Engineer: The target is a phosphopantetheine-binding protein from an unclassified Pseudomonas, and the binder is a nanobody.

Target sequence: PKPELGQSRREFVAPQSELEQRLAGIWQELLKVEQVGLHDNFFELGGHSLLVVRLVSRIKTELYVEVPIQDAYLADDLGALAALVARNAGPAEHDYDAIFDALDELEAFDA

Starting nanobody: QVQLVESGGGLVQPGGSLRLSCAASGFTENILGMGWYRQAPGKQRELVARFLRDGSTKYADSVKGRFTISGDNAKNTVYLQMNSLKPEDTAVYYCNAGARRGFNIATLRRYWGQGTQVTVSS

A model of the two together, with the target as the first chain:
């Protein structure tokens, strides 16, 4: 591994959200690095095209989200990848009250 | 095997208190919220209180000020403290959990416990 090549000088920001932490774990395993920050770039940490294919596959099987592989290639850093995954995770992910209210209305017809 | 196990129901006099507990076990999915619903004979099931993963809560108007929901996300457990109970609170109380696989909201499913009877009577 060659994590020090020039671009590891960005200030480290730890993954904050659960999604960011899960993606960082996947990167750590694929890239065989011990630490992944929010602003790290997949290719600067040693990634390449085959590993991007594996990354997208891991996102599908572990996170249940399908992301276009070209978009994963274009993500500038872990944070951008997390935003991409969130966009592809489905509508209205951040308003759980509205989701549960809607489910309550749908299930009332079953009673 | 996914399970929701309620406890704490029973018979109590008007003005009394009960504390319900619901423990979730066997989930490989991410629990996003848990709550209590109740159903009296001949009536539709209605929301009593909901506790979301971010700590936010929602209550039915009929129980505000009397019931308090709380949760322990580390144990996937939710509690309902019921004070100043009235005969109108008599119902089977059901624990509910909403959970999804990974981060895909389209996989969100609702799980229900078997229910625990609460009876408020003189």
């Amino acid at each position: 591994p060659k994590p020090e090549l020039g671009q590891s000088r960005r200030e480290f920001v730890a993954p904050q959200s659960e999604l960011e932490q899960r993606l960082a774990g996947i990167w750590q395993e694929l890239l065989k690095v011990e630490q992944v920050g929010l602003h790290d770039n997949f290719f600067e940490l040693g990634g390449h095209s085959l590993l991007v294919v594996r990354l997208v596959s891991r996102i599908k099987t572990e996170l249940y989200v399908e992301v276009p592989i070209q978009d994963a290639y274009l993500a500038d850093d872990l944070g951008a990848l997390a935003a991409l995954v969130a966009r592809n995770a489905g509508p209205a992910e951040h308003d759980y009250d509205a989701i549960f209210d809607a489910l309550d209305e749908l299930e009332a017809f079953d009673a | 095997q996914v399970q929701l196990v309620e406890s704490g129901g029973g018979l109590v006099q008007p003005g009394g208190s009960l504390r319900l507990s619901c423990a979730a076990s066997g989930f490989t999915e991410n629990i996003l919220g848990m709550g209590w619903y109740r159903q009296a004979p001949g009536k539709q099931r209605e929301l009593v209180a909901r506790f979301l993963r971010d700590g936010s809560t929602k209550y039915a108007d009929s129980v505000k000020g009397r019931f308090t929901i709380s949760g322990d996300n580390a144990k996937n457990t939710v509690y309902l403290q019921m004070n100043s109970l009235k005969p109108e609170d008599t119902a089977v109380y059901y624990c509910n959990a909403g959970a999804r696989r990974g981060f895909n909201i389209a996989t969100l499913r609702r799980y229900w416990g078997q229910g625990t009877q609460v009876t408020v009577s003189s």

How does the starting design sit?

Analyst: Every structure and outcome here is computed from a model of the interface, not measured. Numbering is sequential along each chain, with no antibody scheme.

The nanobody lies along a target helix that presents aromatic Tyr96 and Phe100 among acidic residues. Binder Leu32 and Leu52 cover those rings. Binder Arg50 forms salt bridges with target Asp97, Asp101 and Asp104, Lys58 with Asp101, and Arg110 with Asp104 and Glu107. In CDR3, Phe103 nestles against target Glu18, Leu19, Arg22 and Leu63, while binder Arg101 and Asn104 meet target Tyr64.

Engineer: What happens in the first round, with L52G in CDR2 and F103M in CDR3?

Analyst: The pair underperforms the start in silico. No reliable pose emerges, so the new contacts are unknown. Glycine removes the side chain that lay on target Tyr96, Asp97 and Phe100, and methionine replaces a rigid ring with a flexible chain. Either could cost packing.

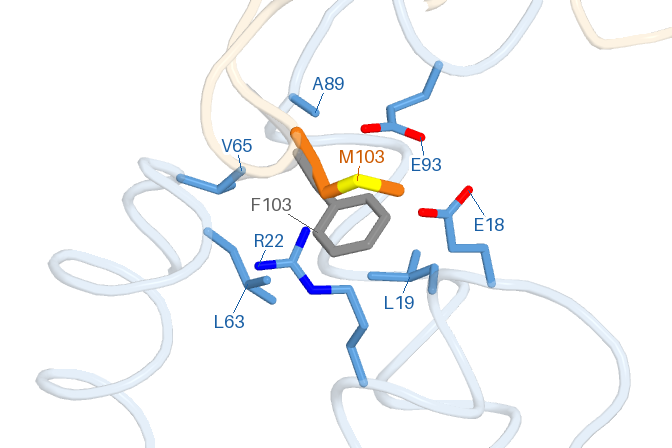
F103M near target Glu18, Leu19, Arg22 and Leu63, with the old side chain gray, the new one orange and target residues blue. These views use one predicted model apiece and draw its polar contacts as dashes; some don't hold up in repeat predictions, and the text doesn't count them.

Engineer: And F103I with N104V, both in CDR3?

Analyst: This also underperforms, so the start remains the current lead. The model cannot place the variant with confidence. Isoleucine lacks phenylalanine's reach, and valine cannot make the side-chain hydrogen bond that asparagine offers the backbone of target Tyr64. Both are plausible costs.

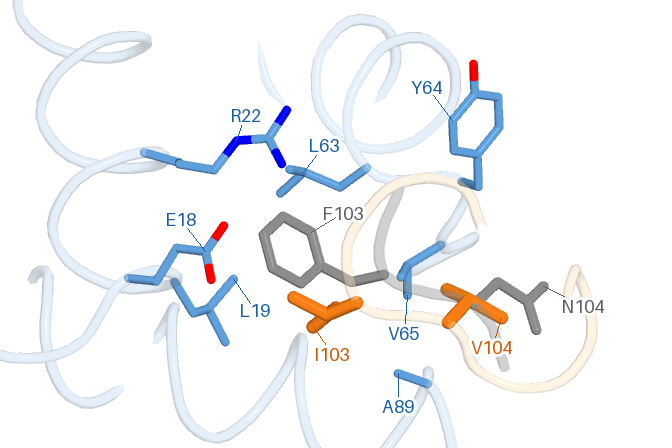
F103I and N104V beside target Leu19, Leu63 and Tyr64.

Engineer: How about L32V in CDR1 with I105F in CDR3?

Analyst: That design outperforms the start in silico and becomes the current lead. Val32 still touches target Tyr96 and Phe100. Phe105 keeps the backbone hydrogen bond to target Ala89 and the packing on Ile99, but trades Tyr96 for Pro91, while binder Leu108 picks up Tyr96. Aromatic rings often sit well against proline, which may help, though the mutations' effects cannot be separated.

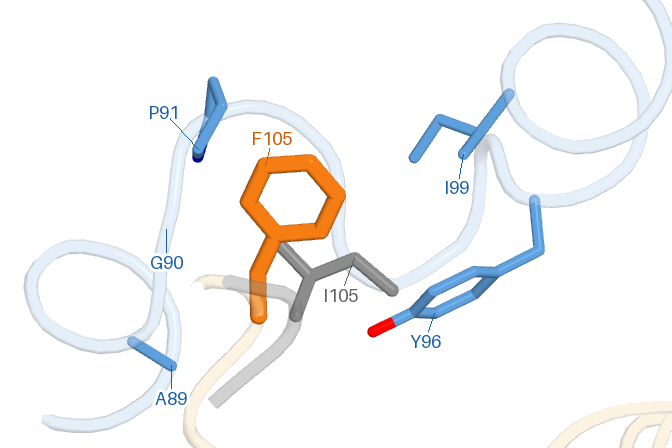
I105F among target Ala89, Pro91, Tyr96 and Ile99.

Engineer: What do D54L in CDR2 and R101Y in CDR3 do?

Analyst: They outperform the current lead, and both carry forward. Asp54 had no stable partner, whereas Leu54 rests on target Glu93. Tyr101 packs against target Tyr64 without the hydrogen bond arginine made there. Binder Arg53 gains a salt bridge to Glu93, so removing a negative charge near this acidic surface may be useful. Binder Phe105 also takes over target Tyr96 from Leu108, and Val32 leaves target Phe100.

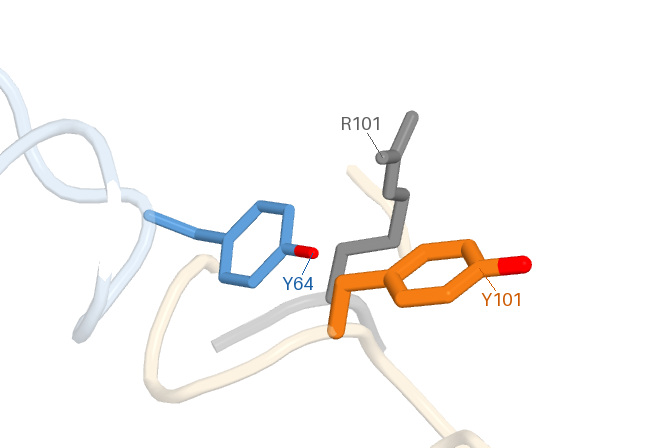
R101Y next to target Tyr64.

Engineer: Next are G33A in CDR1 and L52M in CDR2.

Analyst: In silico these outperform the current lead, which now adopts both. Alanine's methyl group reaches target Phe100, where glycine made no steady contact. Met52 covers target Tyr96, Asp97 and Phe100, as leucine did. Binder Val32 adds contact with target Glu93, and binder Arg100 with Tyr96. A closer fit along the helix is a reasonable inference.

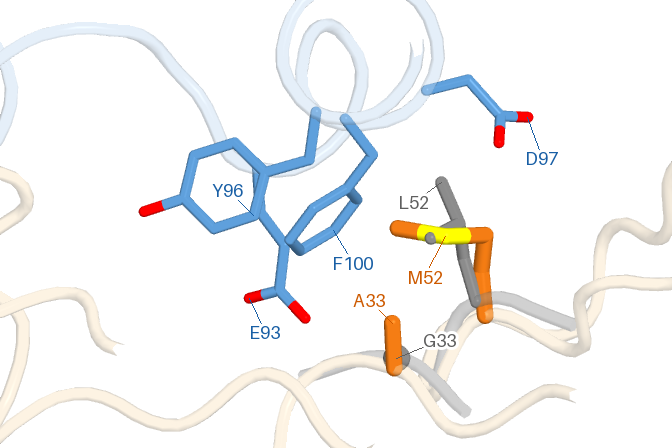
L52M and G33A with target Glu93, Tyr96, Asp97 and Phe100.

Engineer: What about Y101M and F103L in CDR3?

Analyst: The combination underperforms and is dropped. Met101 still meets target Tyr64. The new leucine retains target Leu19 and Leu63, including the backbone hydrogen bond, but loses Glu18 and Arg22. That smaller footprint may outweigh the added contacts of binder Val32 with target Phe100 and binder Leu54 with target His94.

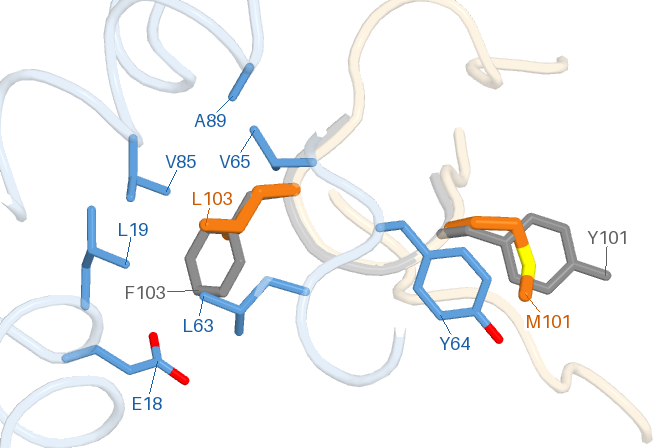
F103L and Y101M near target Glu18, Leu19, Leu63 and Tyr64.

Engineer: And F103L paired with G98N, also in CDR3?

Analyst: It underperforms by a wide margin. The leucine keeps its backbone bond to target Leu63 but packs only against Leu19. Asn98 presses on target Phe100, which glycine only grazed, while binder Arg110 loses that ring and adds packing against target Glu107. A polar amide may be crowding a spot better left to a small residue.

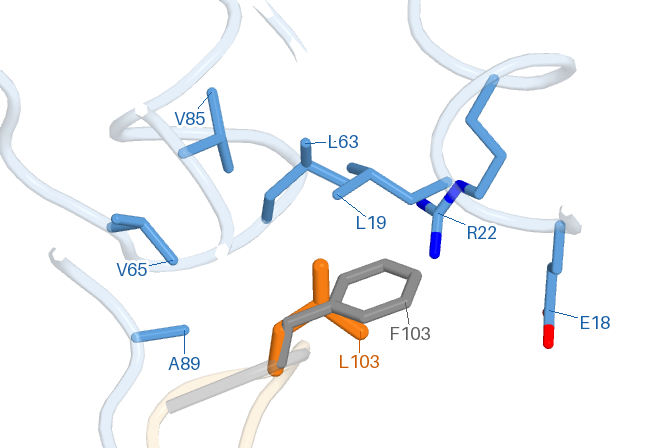
F103L with target Glu18, Leu19, Arg22 and Leu63.

Engineer: How do L54V in CDR2 and L108F in CDR3 fare?

Analyst: They heavily underperform the current lead. Val54 falls out of contact with target Glu93. Phe108 adds target Tyr96 to the Phe100 contact leucine had, but binder Val32, Met52 and Phe105 lose target Glu93, Phe100 and Gly90, respectively. The larger ring may gain its contact at its neighbors' expense.

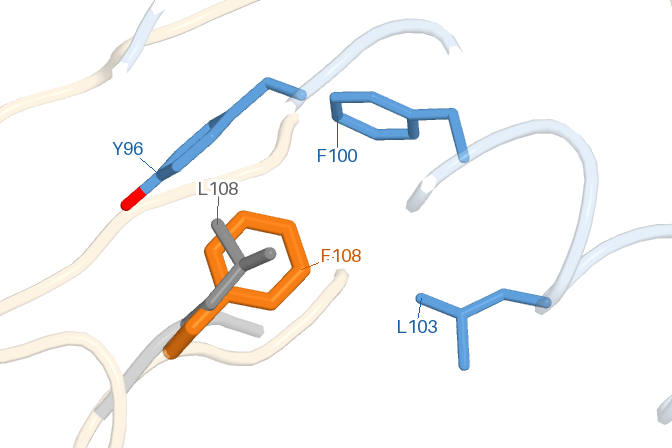
L108F beside target Tyr96, Phe100 and Leu103.

Engineer: Suppose L54V comes with R110I in CDR3 instead.

Analyst: That underperforms sharply too. This time Val54 stays on target Glu93. Ile110 keeps target Phe100, but gives up arginine's packing on Leu103 and its salt bridges to Asp104 and Glu107. The lost charge pairing is a likely cost, although L54V is common to both rounds and may contribute.

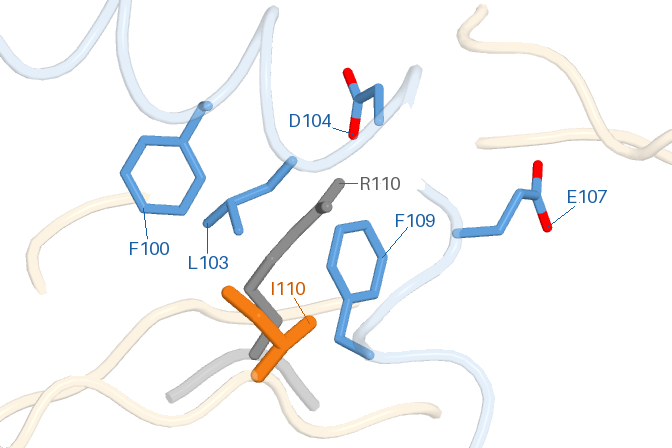
R110I with target Phe100, Leu103, Asp104 and Glu107.

Engineer: What comes of K58R in CDR2 and L108V in CDR3?

Analyst: The variant strongly underperforms in silico, and its placement is uncertain. In the current lead, Lys58 pairs with target Asp101 and Leu108 touches target Phe100. Arginine preserves the charge and valine the hydrophobicity, so shape may matter, but the contacts do not explain so large a drop.

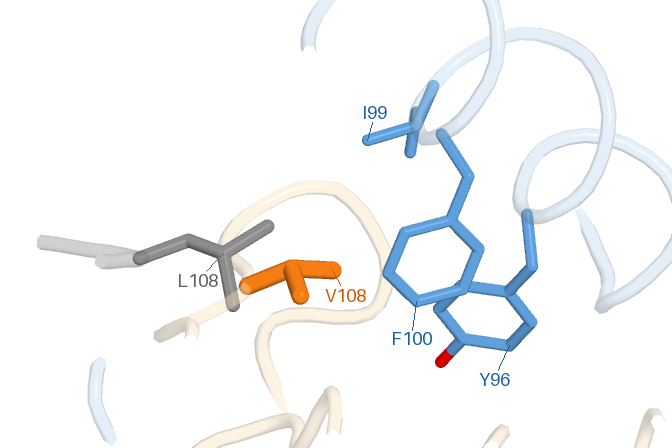
L108V near target Tyr96, Ile99 and Phe100.

Engineer: And L54K in CDR2 with Y101F in CDR3?

Analyst: This one underperforms, leaving the current lead in place. Lys54 lies against target Glu93 as leucine did, without forming a salt bridge, and Phe101 keeps target Tyr64. Only binder Val32's contact with Glu93 disappears, so the cause is unclear. Placing a positive charge near an acid does not guarantee a pairing.

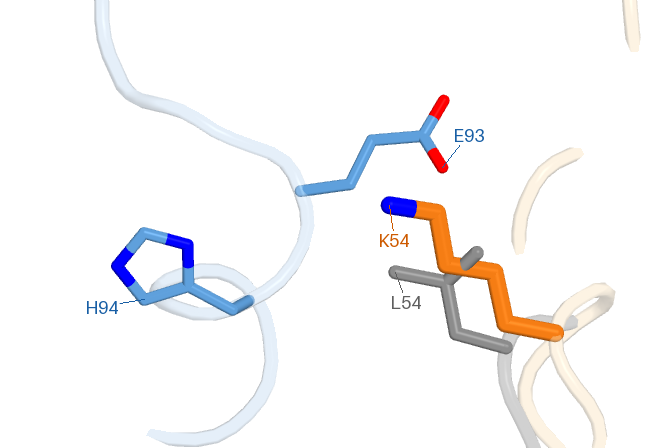
L54K beside target Glu93 and His94.

Engineer: What is the result for A33L in CDR1 and F105N in CDR3?

Analyst: Together they underperform by a large amount. Leu33 reaches target Tyr96 as well as Phe100. Asn105 keeps the Ala89 bond and adds hydrogen bonds to target Tyr96 and the Pro91 backbone, but loses the ring's packing on Gly90, Pro91 and Ile99. Binder Met52 also loses Phe100, and Val32 and Arg53 lose target Glu93. New polar bonds apparently fail to repay the lost packing, and leucine may be too bulky.

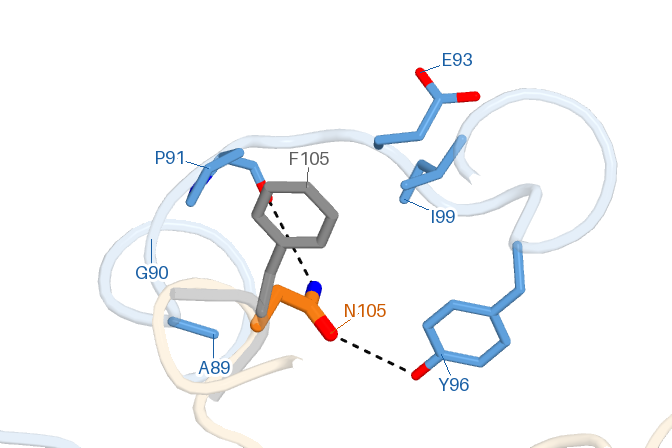
F105N among target Ala89, Gly90, Pro91, Tyr96 and Ile99.

Engineer: Take R50E and S56Y, both in CDR2.

Analyst: They greatly underperform, with no dependable pose. Glutamate puts a negative charge where arginine paired with target Asp97, Asp101 and Asp104, so repulsion is likely. Tyrosine also adds bulk where serine only brushed Asp97.

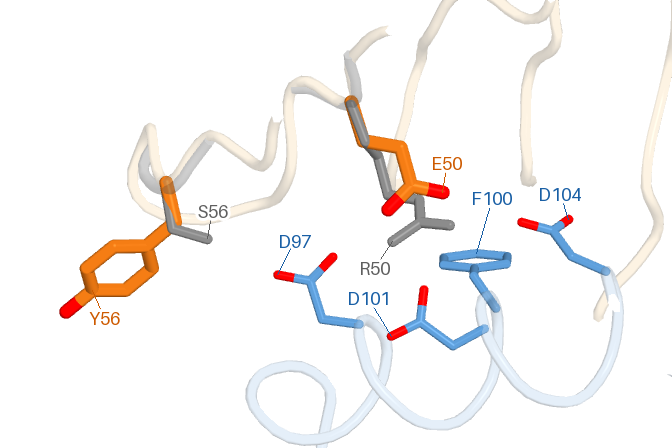
R50E and S56Y, laid onto the earlier design's pose, near target Asp97, Phe100, Asp101 and Asp104.

Engineer: What about R50H and K58H in the same region?

Analyst: Here too the design underperforms severely, and the model settles on no clear arrangement. Histidine is shorter than either original residue and mostly uncharged at neutral pH. It probably cannot sustain their salt bridges to the target's aspartates.

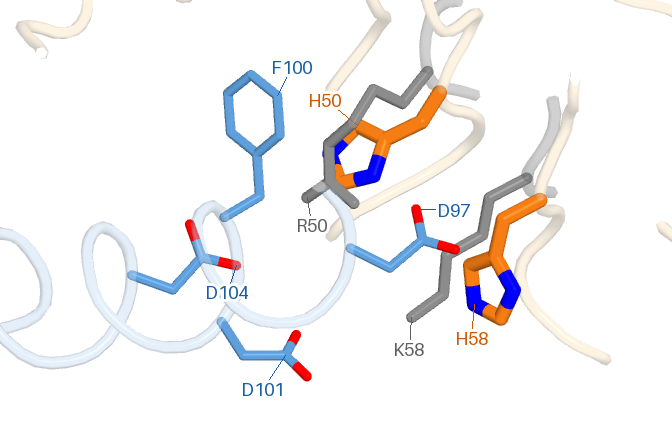
R50H and K58H with target Asp97, Asp101 and Asp104.

Engineer: How does CDR3 respond to G102A and N104R?

Analyst: That variant underperforms by far and cannot be positioned reliably. Gly102 only skimmed target Leu63 and Tyr64, but may permit a turn that alanine resists. Arginine is much longer than Asn104 and may not reproduce its hydrogen bond to the Tyr64 backbone.

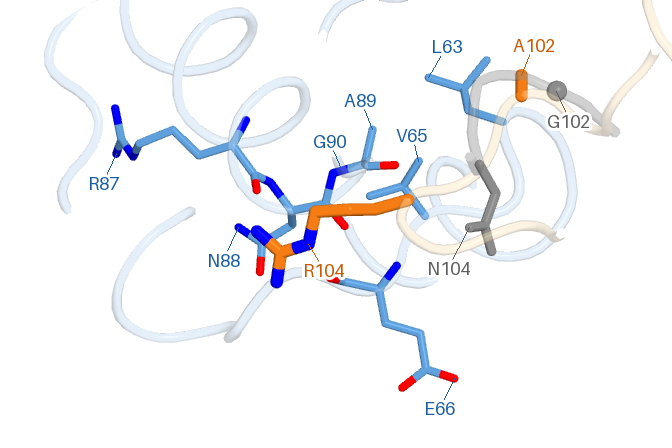
N104R and G102A, laid onto the earlier design's pose, near target Leu63, Val65, Glu66 and Ala89.

Engineer: And R100W with Y101M in that loop?

Analyst: The pair substantially underperforms in silico, again without a trustworthy pose. In the current lead, binder Arg100 forms a salt bridge with target Glu93 and both hydrogen-bonds to and lies against Tyr96. Tryptophan cannot supply that charge, and methionine removes the ring beside target Tyr64. Either change could be responsible.

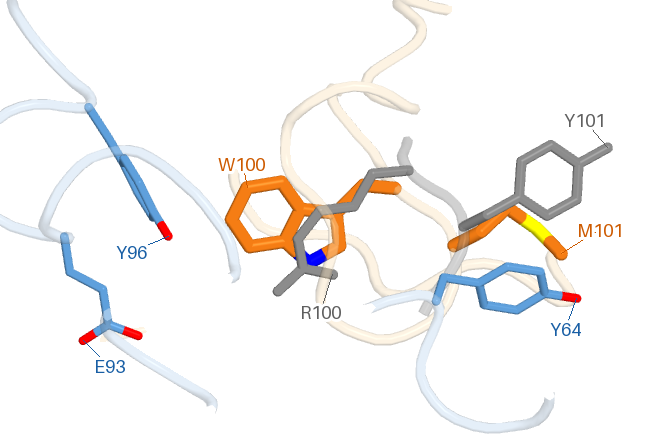
R100W and Y101M with target Tyr64, Glu93 and Tyr96.

Engineer: What happens with M52L in CDR2 and R100T in CDR3?

Analyst: These underperform the current lead by a long way. Leu52 keeps target Tyr96 and Asp97 but misses Phe100, and Thr100 has no lasting contact. Binder Val32 and Arg53 lose target Glu93, and Phe105 loses target Gly90. Since leucine served at position 52 in earlier leads, losing arginine seems the likelier cause, though it is not isolated.

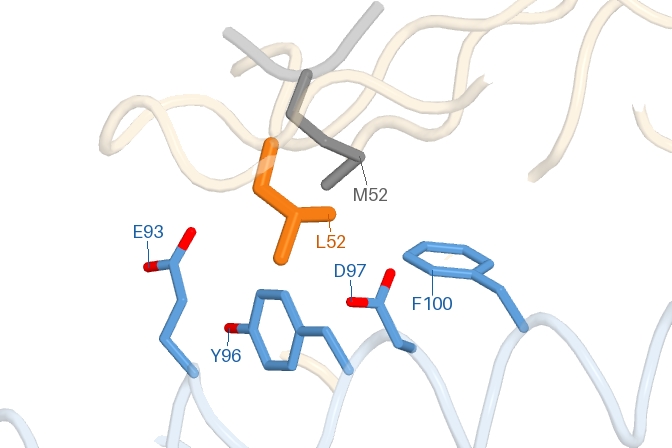
M52L beside target Glu93, Tyr96, Asp97 and Phe100.

Engineer: Which design comes out best overall?

Analyst: The one from the fifth round, carrying L32V, G33A, L52M, D54L, R101Y and I105F. It far outperforms the start in silico, with moderate confidence in its predicted interface.

Final sequence: QVQLVESGGGLVQPGGSLRLSCAASGFTENIVAMGWYRQAPGKQRELVARFMRLGSTKYADSVKGRFTISGDNAKNTVYLQMNSLKPEDTAVYYCNAGARYGFNFATLRRYWGQGTQVTVSS

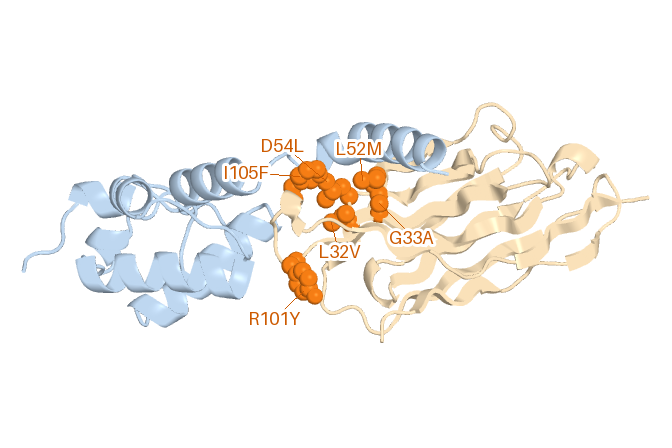
The whole final complex, with the target pale blue, the binder pale orange and side chains that differ from the start as orange spheres.

Engineer: So what does this target want from a binder?

Analyst: The predictions favor long, positively charged side chains along its acidic helix: binder Arg50 and Lys58 at the aspartates, Arg110 at target Asp104 and Glu107, and Arg53 and Arg100 at target Glu93. Around target Tyr96 and Phe100, they favor closely fitted nonpolar residues, namely binder Val32, Ala33, Met52 and Leu108, with Leu54 beside Glu93.

In CDR3 they favor aromatic rings: Tyr101 on target Tyr64, Phe103 between target Leu19 and Leu63, and Phe105 against target Pro91 and Ile99. Binder Gly102 and the hydrogen-bonding Asn104 stay between them.

Because the mutations come in pairs, each individual preference is an inference. On that basis, the predictions argue against removing or reversing the paired positive charges, replacing the rings at binder positions 103 and 105 with smaller side chains, and adding bulk around target Phe100 beyond the methyl group of binder Ala33.